# Nanobody variants against a clostridial holo-[acyl-carrier-protein] synthase

The target is holo-[acyl-carrier-protein] synthase from Clostridia.

Target sequence: MIYGIGVDTTSVSRIEKSMKSDSFMRRVFGADELCMFEKKNYSAETVAANFAAKEALSKALGCGIMGFSLCEAQALRGENGVPYYKLSGKLEETIKEKKLRCLLSLTHEGGFATAFAVLEEEEN

Starting nanobody, numbered sequentially along the chain: QVQLQESGGGLVQAGGSLRLSCAVSGITVSTYDMYWYRQAPGKQRELVAIIFDDGGTLYADSAKGRFTISRDNTKNTVYLQMDNLKPEDTAVYYCNAKVDDEQYWGQGTQVTVSS

All structures and outcomes here are computed, so each ranking reflects a predicted interface rather than a measurement of binding.

## 1. G56L and Y59Q

Both edits fall in the nanobody's CDR2, where Gly56 grazes target Ser21 and Tyr59 makes a backbone hydrogen bond to target Arg14.

The variant ranks lower than the starting design, which remains the incumbent. It has no reliable predicted placement on the target. Leucine may crowd the turn or restrict a backbone shape open to glycine, but the effect of Y59Q cannot be separated from this.

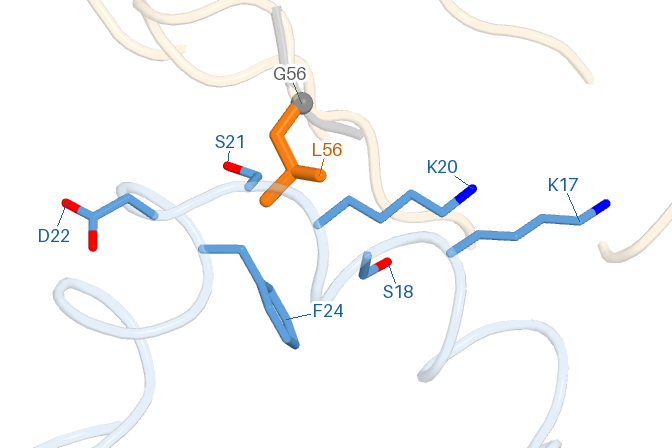
G56L is overlaid on the starting pose near target Ser18, Ser21 and Asp22, with the old side chain in gray, the new one in orange and target residues in blue. In every panel, a dashed line is a polar contact in that particular model; the description keeps to bonds found in a majority of the models.

## 2. K98D

This edit reverses a charge in CDR3, where Lys98 makes only marginal contact with target Met66.

The result is a predicted gain, and the variant becomes the incumbent. The pose shifts, and Asp98 rests against target Ser69 and hydrogen-bonds to it. Binder Asp101 also bonds to Ser69, while framework Gln44 reaches the backbone of target Ile5 and framework Leu47 meets target Glu55. Binder Asp54 gives up its bond to the target's Ser23 backbone. A short carboxylate is a good partner for a serine hydroxyl, though the benefit may come from the wider repositioning as well.

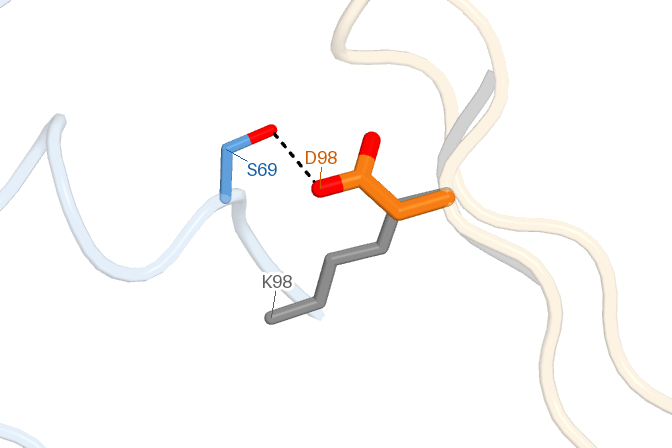
K98D is shown beside target Ser69, with the old binder overlaid on the new pose.

## 3. L58F and D98L

Leu58 in CDR2 lies against target Phe24 and Phe51, and Asp98 holds its hydrogen bond to target Ser69.

Together the edits rank lower, and neither is kept. Phe58 retains both aromatic neighbors and extends to target Ile15 and Ser18, and binder Gln103 gains a bond to the target's Phe68 backbone. Leu98 still touches Ser69 but cannot hydrogen-bond through its side chain, and the bond from binder Asp101 disappears too. The loss of these polar contacts plausibly outweighs any benefit from the ring.

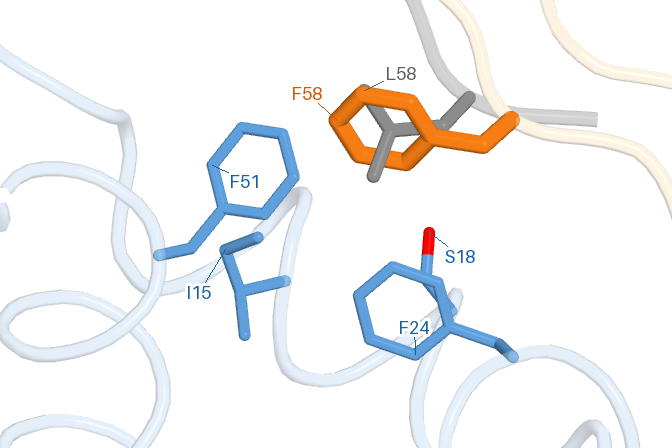
L58F is shown among target Ile15, Ser18, Phe24 and Phe51.

## 4. F52L and L58K

Phe52 in CDR2 covers Ser23, Phe24 and Val28 on a target helix, and Leu58 adjoins target Phe24 and Phe51.

A large predicted loss follows, and the incumbent stands. The variant is not docked with any confidence. One edit shrinks an aromatic side chain and the other puts a charge against two phenylalanines, so either could disrupt this hydrophobic patch.

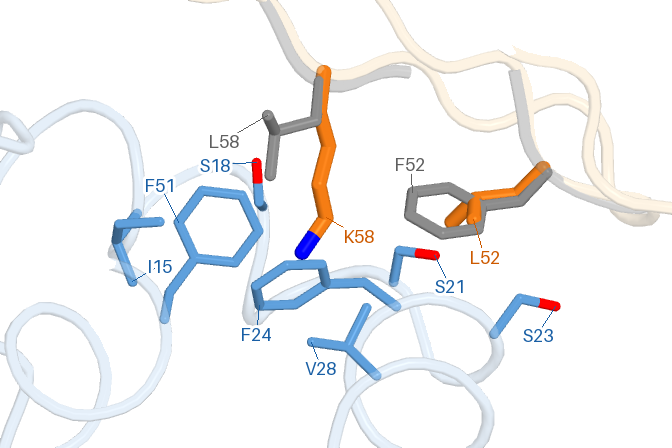
F52L and L58K are overlaid on the incumbent's pose near target Phe24, Val28 and Phe51.

## 5. Y59L and D98G

In the incumbent, the backbone of Tyr59 bonds to target Arg14 and Asp98 bonds to target Ser69.

This variant ranks far lower and is dropped, with no dependable pose to inspect. Glycine removes the carboxylate that engages Ser69 and probably loosens CDR3. Leucine could in principle preserve a backbone bond at position 59, but its contribution is unresolved.

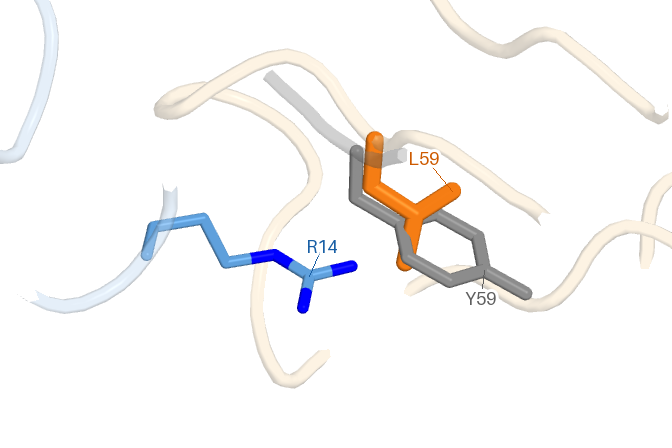
Y59L is shown next to target Arg14.

## 6. Q103D

Gln103 in CDR3 lies along Gly67 and Phe68 in a target loop.

On its own, the edit causes a large predicted loss and is not carried forward. The binder's position becomes uncertain. Aspartate is shorter than glutamine and may cover the loop less well. It also adds negative charge to a CDR3 that already carries Asp98, Asp100, Asp101 and Glu102.

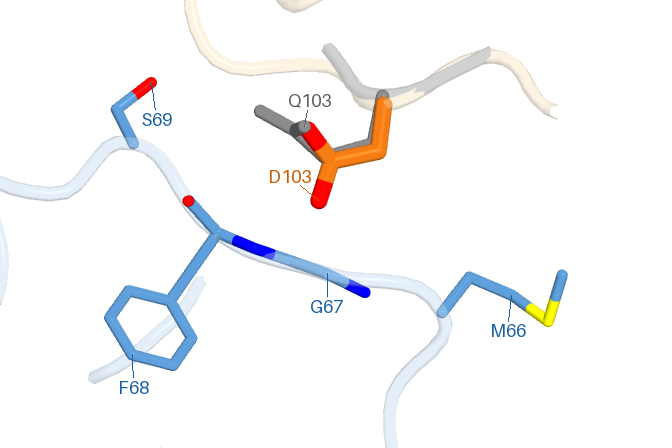
Q103D is overlaid on the incumbent's pose beside target Met66, Gly67, Phe68 and Ser69.

## 7. L58Y and Q103D

Here tyrosine replaces the leucine facing target Phe24 and Phe51, and aspartate again replaces the glutamine beside target Gly67 and Phe68.

The pair ranks far below the incumbent and is discarded. Again, no credible complex emerges. Because Q103D does this alone, the result says little about tyrosine at position 58, except that it does not rescue the variant.

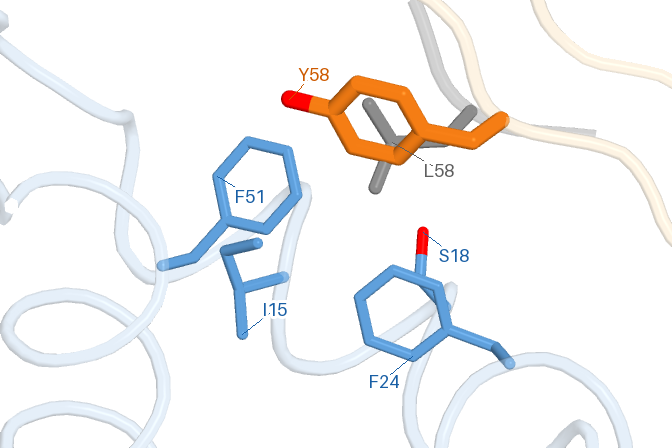
L58Y is shown with target Ile15, Ser18, Phe24 and Phe51.

## 8. T31K and D53S

Thr31 in CDR1 has no consistent partner on the target. Asp53 in CDR2 hydrogen-bonds to target Ser23 and forms a salt bridge with target Arg27.

The ranking is essentially unchanged, so the incumbent stays. Lys31 likewise finds no lasting contact, and Ser53 only brushes Ser23. The salt bridge from position 53 therefore appears dispensable, perhaps because binder Asp33 also pairs with Arg27.

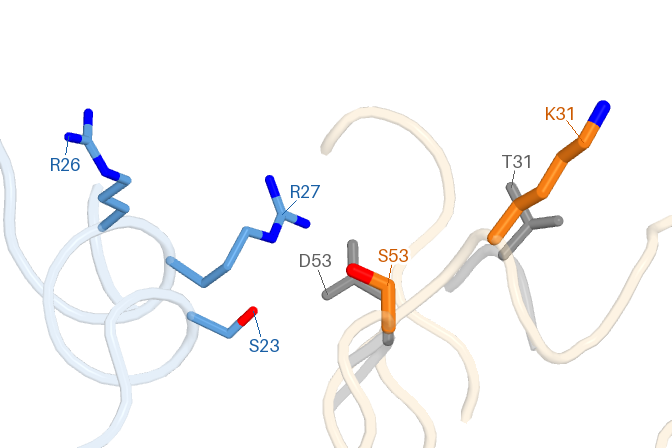
T31K and D53S are shown near target Ser23, Arg26 and Arg27.

## 9. D53E and L58Y

The edits lengthen Asp53, which engages target Ser23 and Arg27, and enlarge Leu58, which contacts target Phe24 and Phe51.

This variant ranks higher, and both edits enter the incumbent. Glu53 keeps the salt bridge but not the hydrogen bond to Ser23, and binder Asp54 sits less closely against that serine. Tyr58 meets the same phenylalanines as leucine did. An aromatic ring may fit them better, but the contacts show no clear cause for the gain, and neither edit is isolated.

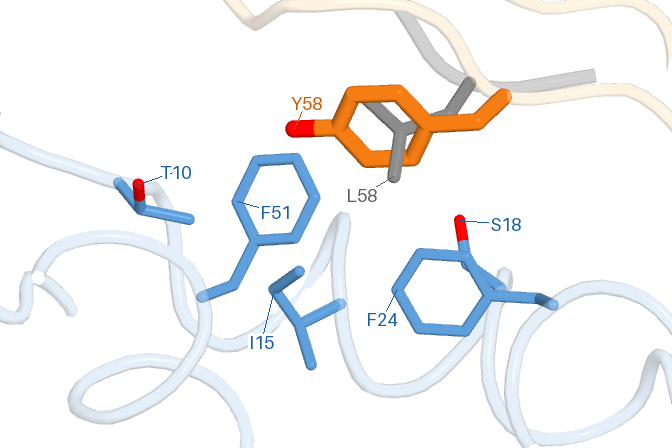
L58Y is shown among target Thr10, Ile15, Ser18, Phe24 and Phe51.

## 10. Y58F and Y59D

Tyr58 sits against target Phe24 and Phe51, while Tyr59 now makes only slight contact with target Arg14.

The pair brings a predicted gain and is carried forward. Phe58 adds target Ile15 and Ser18 to its neighbors, and the backbones of binder Asp59 and Ala60 hydrogen-bond to Arg14. Removing the hydroxyl may let the ring settle more fully into the patch. The new negative charge may also suit the nearby arginine, although no salt bridge from Asp59 is predicted. The two edits share the credit.

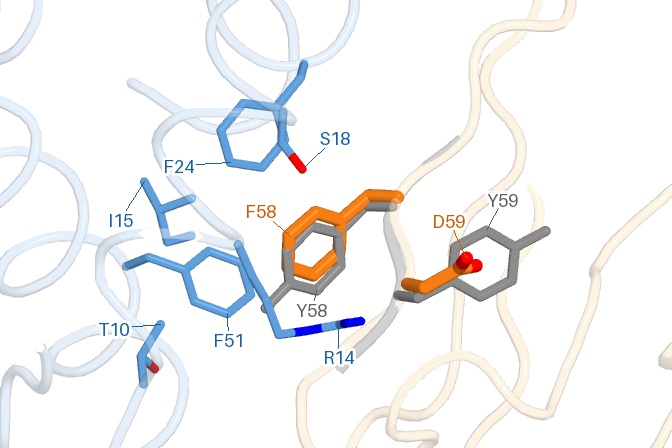
Y58F and Y59D are shown with target Arg14, Ile15, Ser18, Phe24 and Phe51.

## 11. D33W

Asp33 in CDR1 forms a salt bridge with target Arg27.

With tryptophan here the design ranks far lower, and the aspartate is retained. The prediction does not settle on a trustworthy pose. The edit removes a complementary charge and inserts a bulky ring close to the helix that binder Phe52 covers, so lost pairing and crowding are both plausible causes.

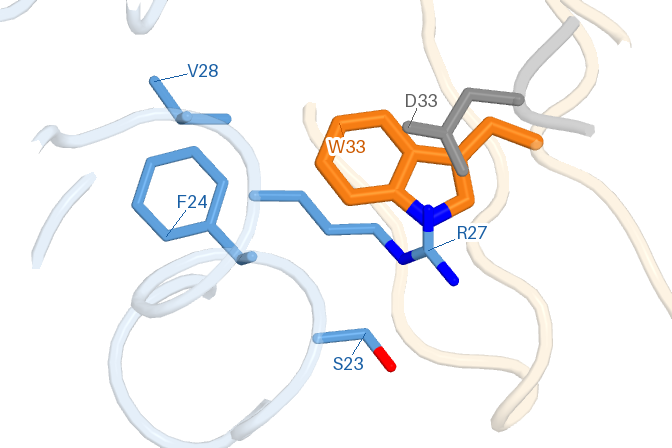
D33W is shown near target Ser23, Phe24, Arg27 and Val28.

## 12. Q103D

This edit returns on the current incumbent, where Gln103 still rests on target Gly67 and Phe68.

The predicted loss is again large, and the edit is rejected. This time a pose is available, in which Asp103 touches Gly67 but not Phe68. Binder Asp101 loses its bond to target Ser69, binder Glu102 its contact with target Lys90, and framework Trp105 its bond to the target's Met66 backbone. Gln103 thus seems to help seat this whole stretch of the nanobody.

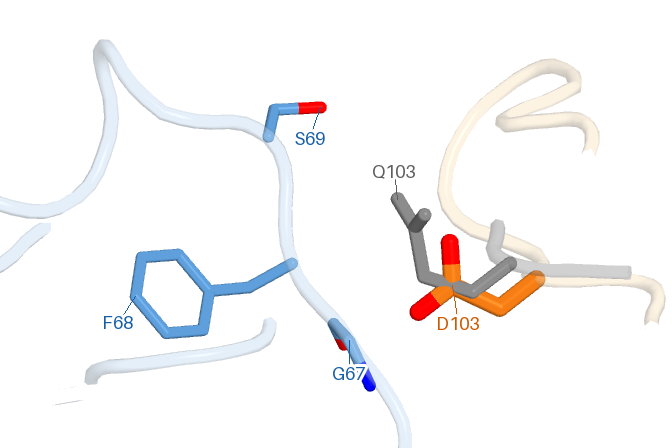
Q103D is shown beside target Gly67, Phe68 and Ser69.

## 13. F52Y and D98L

Phe52 now contacts target Ser23, Phe24, Arg27 and Val28, and Asp98 remains bonded to target Ser69.

The variant falls far down the ranking and leaves the incumbent in place. Its binding mode cannot be assigned with confidence. Leucine removes the hydrogen-bonding group at position 98, as in variant 3, and the tyrosine hydroxyl may be hard to accommodate against the helix. Either or both could be responsible.

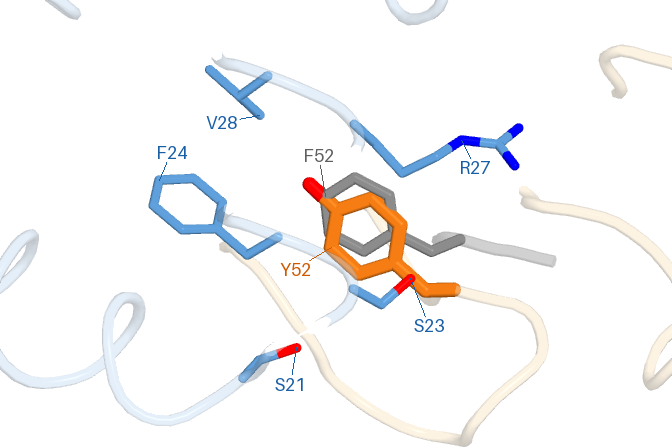
F52Y is shown with target Ser21, Ser23, Phe24, Arg27 and Val28.

## 14. Q103F

An aromatic ring replaces the glutamine that lies against target Gly67 and Phe68.

The outcome is a predicted loss, so Gln103 stays. Phe103 keeps both contacts and reaches target Ser69, and binder Glu53 regains a salt bridge with target Arg27. However, binder Asp98 no longer nestles against Ser69, and binder Ala60 loses its backbone bond to target Arg14. The ring may displace Asp98 and tilt the nanobody. Together with Q103D, this suggests that the site prefers glutamine's neutral, flexible side chain.

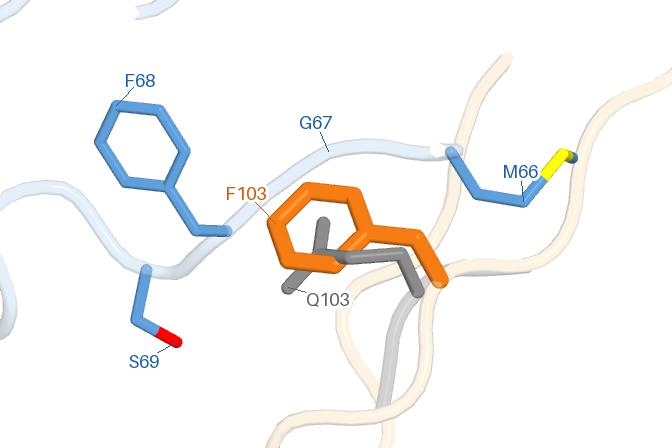
Q103F is shown beside target Met66, Gly67, Phe68 and Ser69.

## 15. D33N and F52M

Asp33 pairs with target Arg27, and Phe52 spans target Ser23, Phe24, Arg27 and Val28.

This combination ranks lower and is set aside. Asn33 has no stable contact, and Met52 retains only Phe24. Other binder residues find partners: Ile50 meets target Phe51, Glu53 pairs with Arg27, and the Thr57 backbone bonds to target Ser18. Meanwhile, binder Asp59 and Ala60 lose their bonds to target Arg14. The new contacts apparently fail to make up for the missing charge and ring, whose separate effects remain unknown.

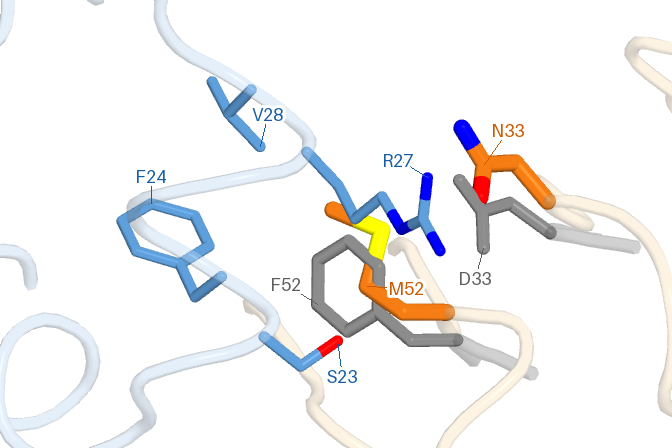
D33N and F52M are shown near target Ser23, Phe24, Arg27 and Val28.

## 16. D54L

Asp54 in CDR2 hydrogen-bonds to target Ser23.

The edit produces a large predicted loss and is not adopted. No convincing arrangement of the complex results. Leucine cannot accept the hydrogen bond and places a nonpolar group at a polar site. Aspartate may also help shape the CDR2 turn.

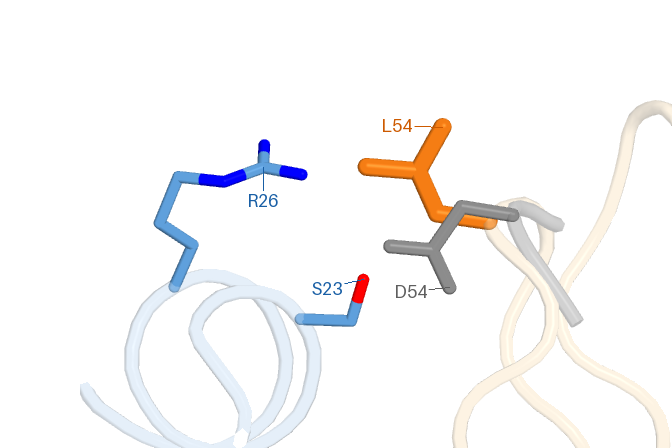
D54L is overlaid on the incumbent's pose near target Ser23 and Arg26.

## 17. F52N

A small polar side chain replaces the ring that covers target Ser23, Phe24, Arg27 and Val28.

The variant ranks far lower, and Phe52 is retained. Like methionine, Asn52 contacts only Phe24, and the Ile50 and Thr57 contacts of variant 15 reappear. Binder Asp54 still touches Ser23 but loses its hydrogen bond, binder Phe58 leaves target Ser18, and binder Asp59 loses its bond to target Arg14. This single edit suggests that the phenyl ring both covers the helix and holds CDR2 in position.

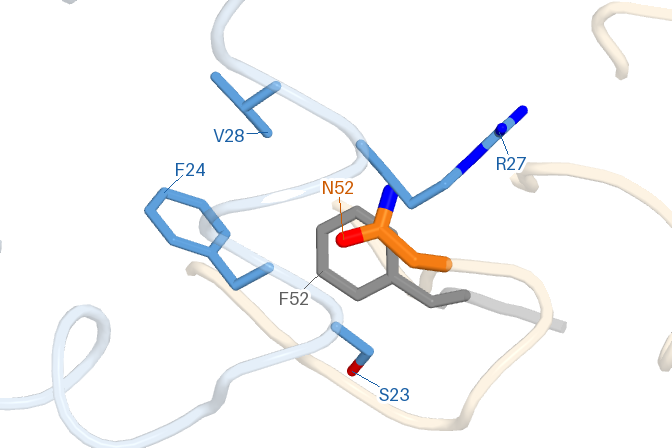
F52N is shown with target Ser23, Phe24, Arg27 and Val28.

## Final design and target preferences

The best design overall is variant 10, which differs from the start by D53E, L58F, Y59D and K98D. It ranks far higher than the starting nanobody, and its predicted interface is moderately confident.

Final sequence: QVQLQESGGGLVQAGGSLRLSCAVSGITVSTYDMYWYRQAPGKQRELVAIIFEDGGTFDADSAKGRFTISRDNTKNTVYLQMDNLKPEDTAVYYCNADVDDEQYWGQGTQVTVSS

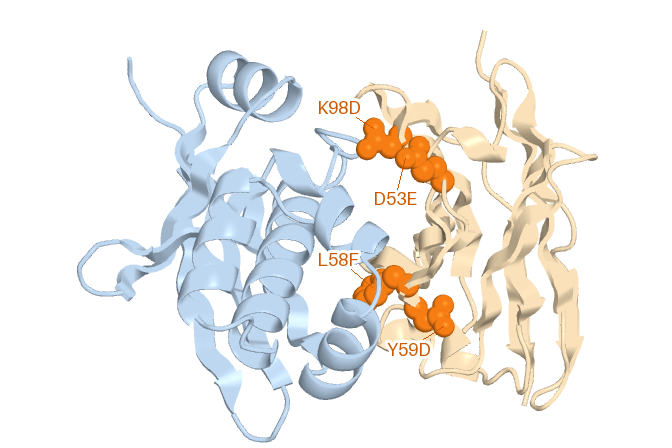
The whole final complex is shown with the target in pale blue, the binder in pale orange and the side chains that differ from the start as orange spheres.

The predictions favor a pair of aromatic rings around target Phe24. Binder Phe52 covers the helix from Ser23 to Val28, and every variant that replaces it ranks lower. Binder Phe58 reaches target Ile15, Ser18 and Phe51, although its support comes only from paired edits.

Around this patch, the predictions favor acidic binder side chains with specific partners: Asp33 for target Arg27, Asp54 for target Ser23 and framework Asp61 for target Arg14. The backbones of binder residues 59 and 60 also engage Arg14. Position 53 appears more tolerant.

At the target's Met66 to Ser69 loop, the favored binder residues are Asp98, which bonds to Ser69, and neutral Gln103, which lies along Gly67 and Phe68. Binder Asp101, Glu102 and Trp105 add contacts in this region, and framework Gln44 and Leu47 extend the interface, but none of these is tested by an edit.

The predictions disfavor large nonpolar replacements for the aspartates at 33, 54 and 98, loss of the phenylalanine at 52, and either aspartate or phenylalanine at 103. Negative charge appears useful where it has a suitable partner on the target, and added contacts can still accompany a predicted loss when existing ones are disturbed.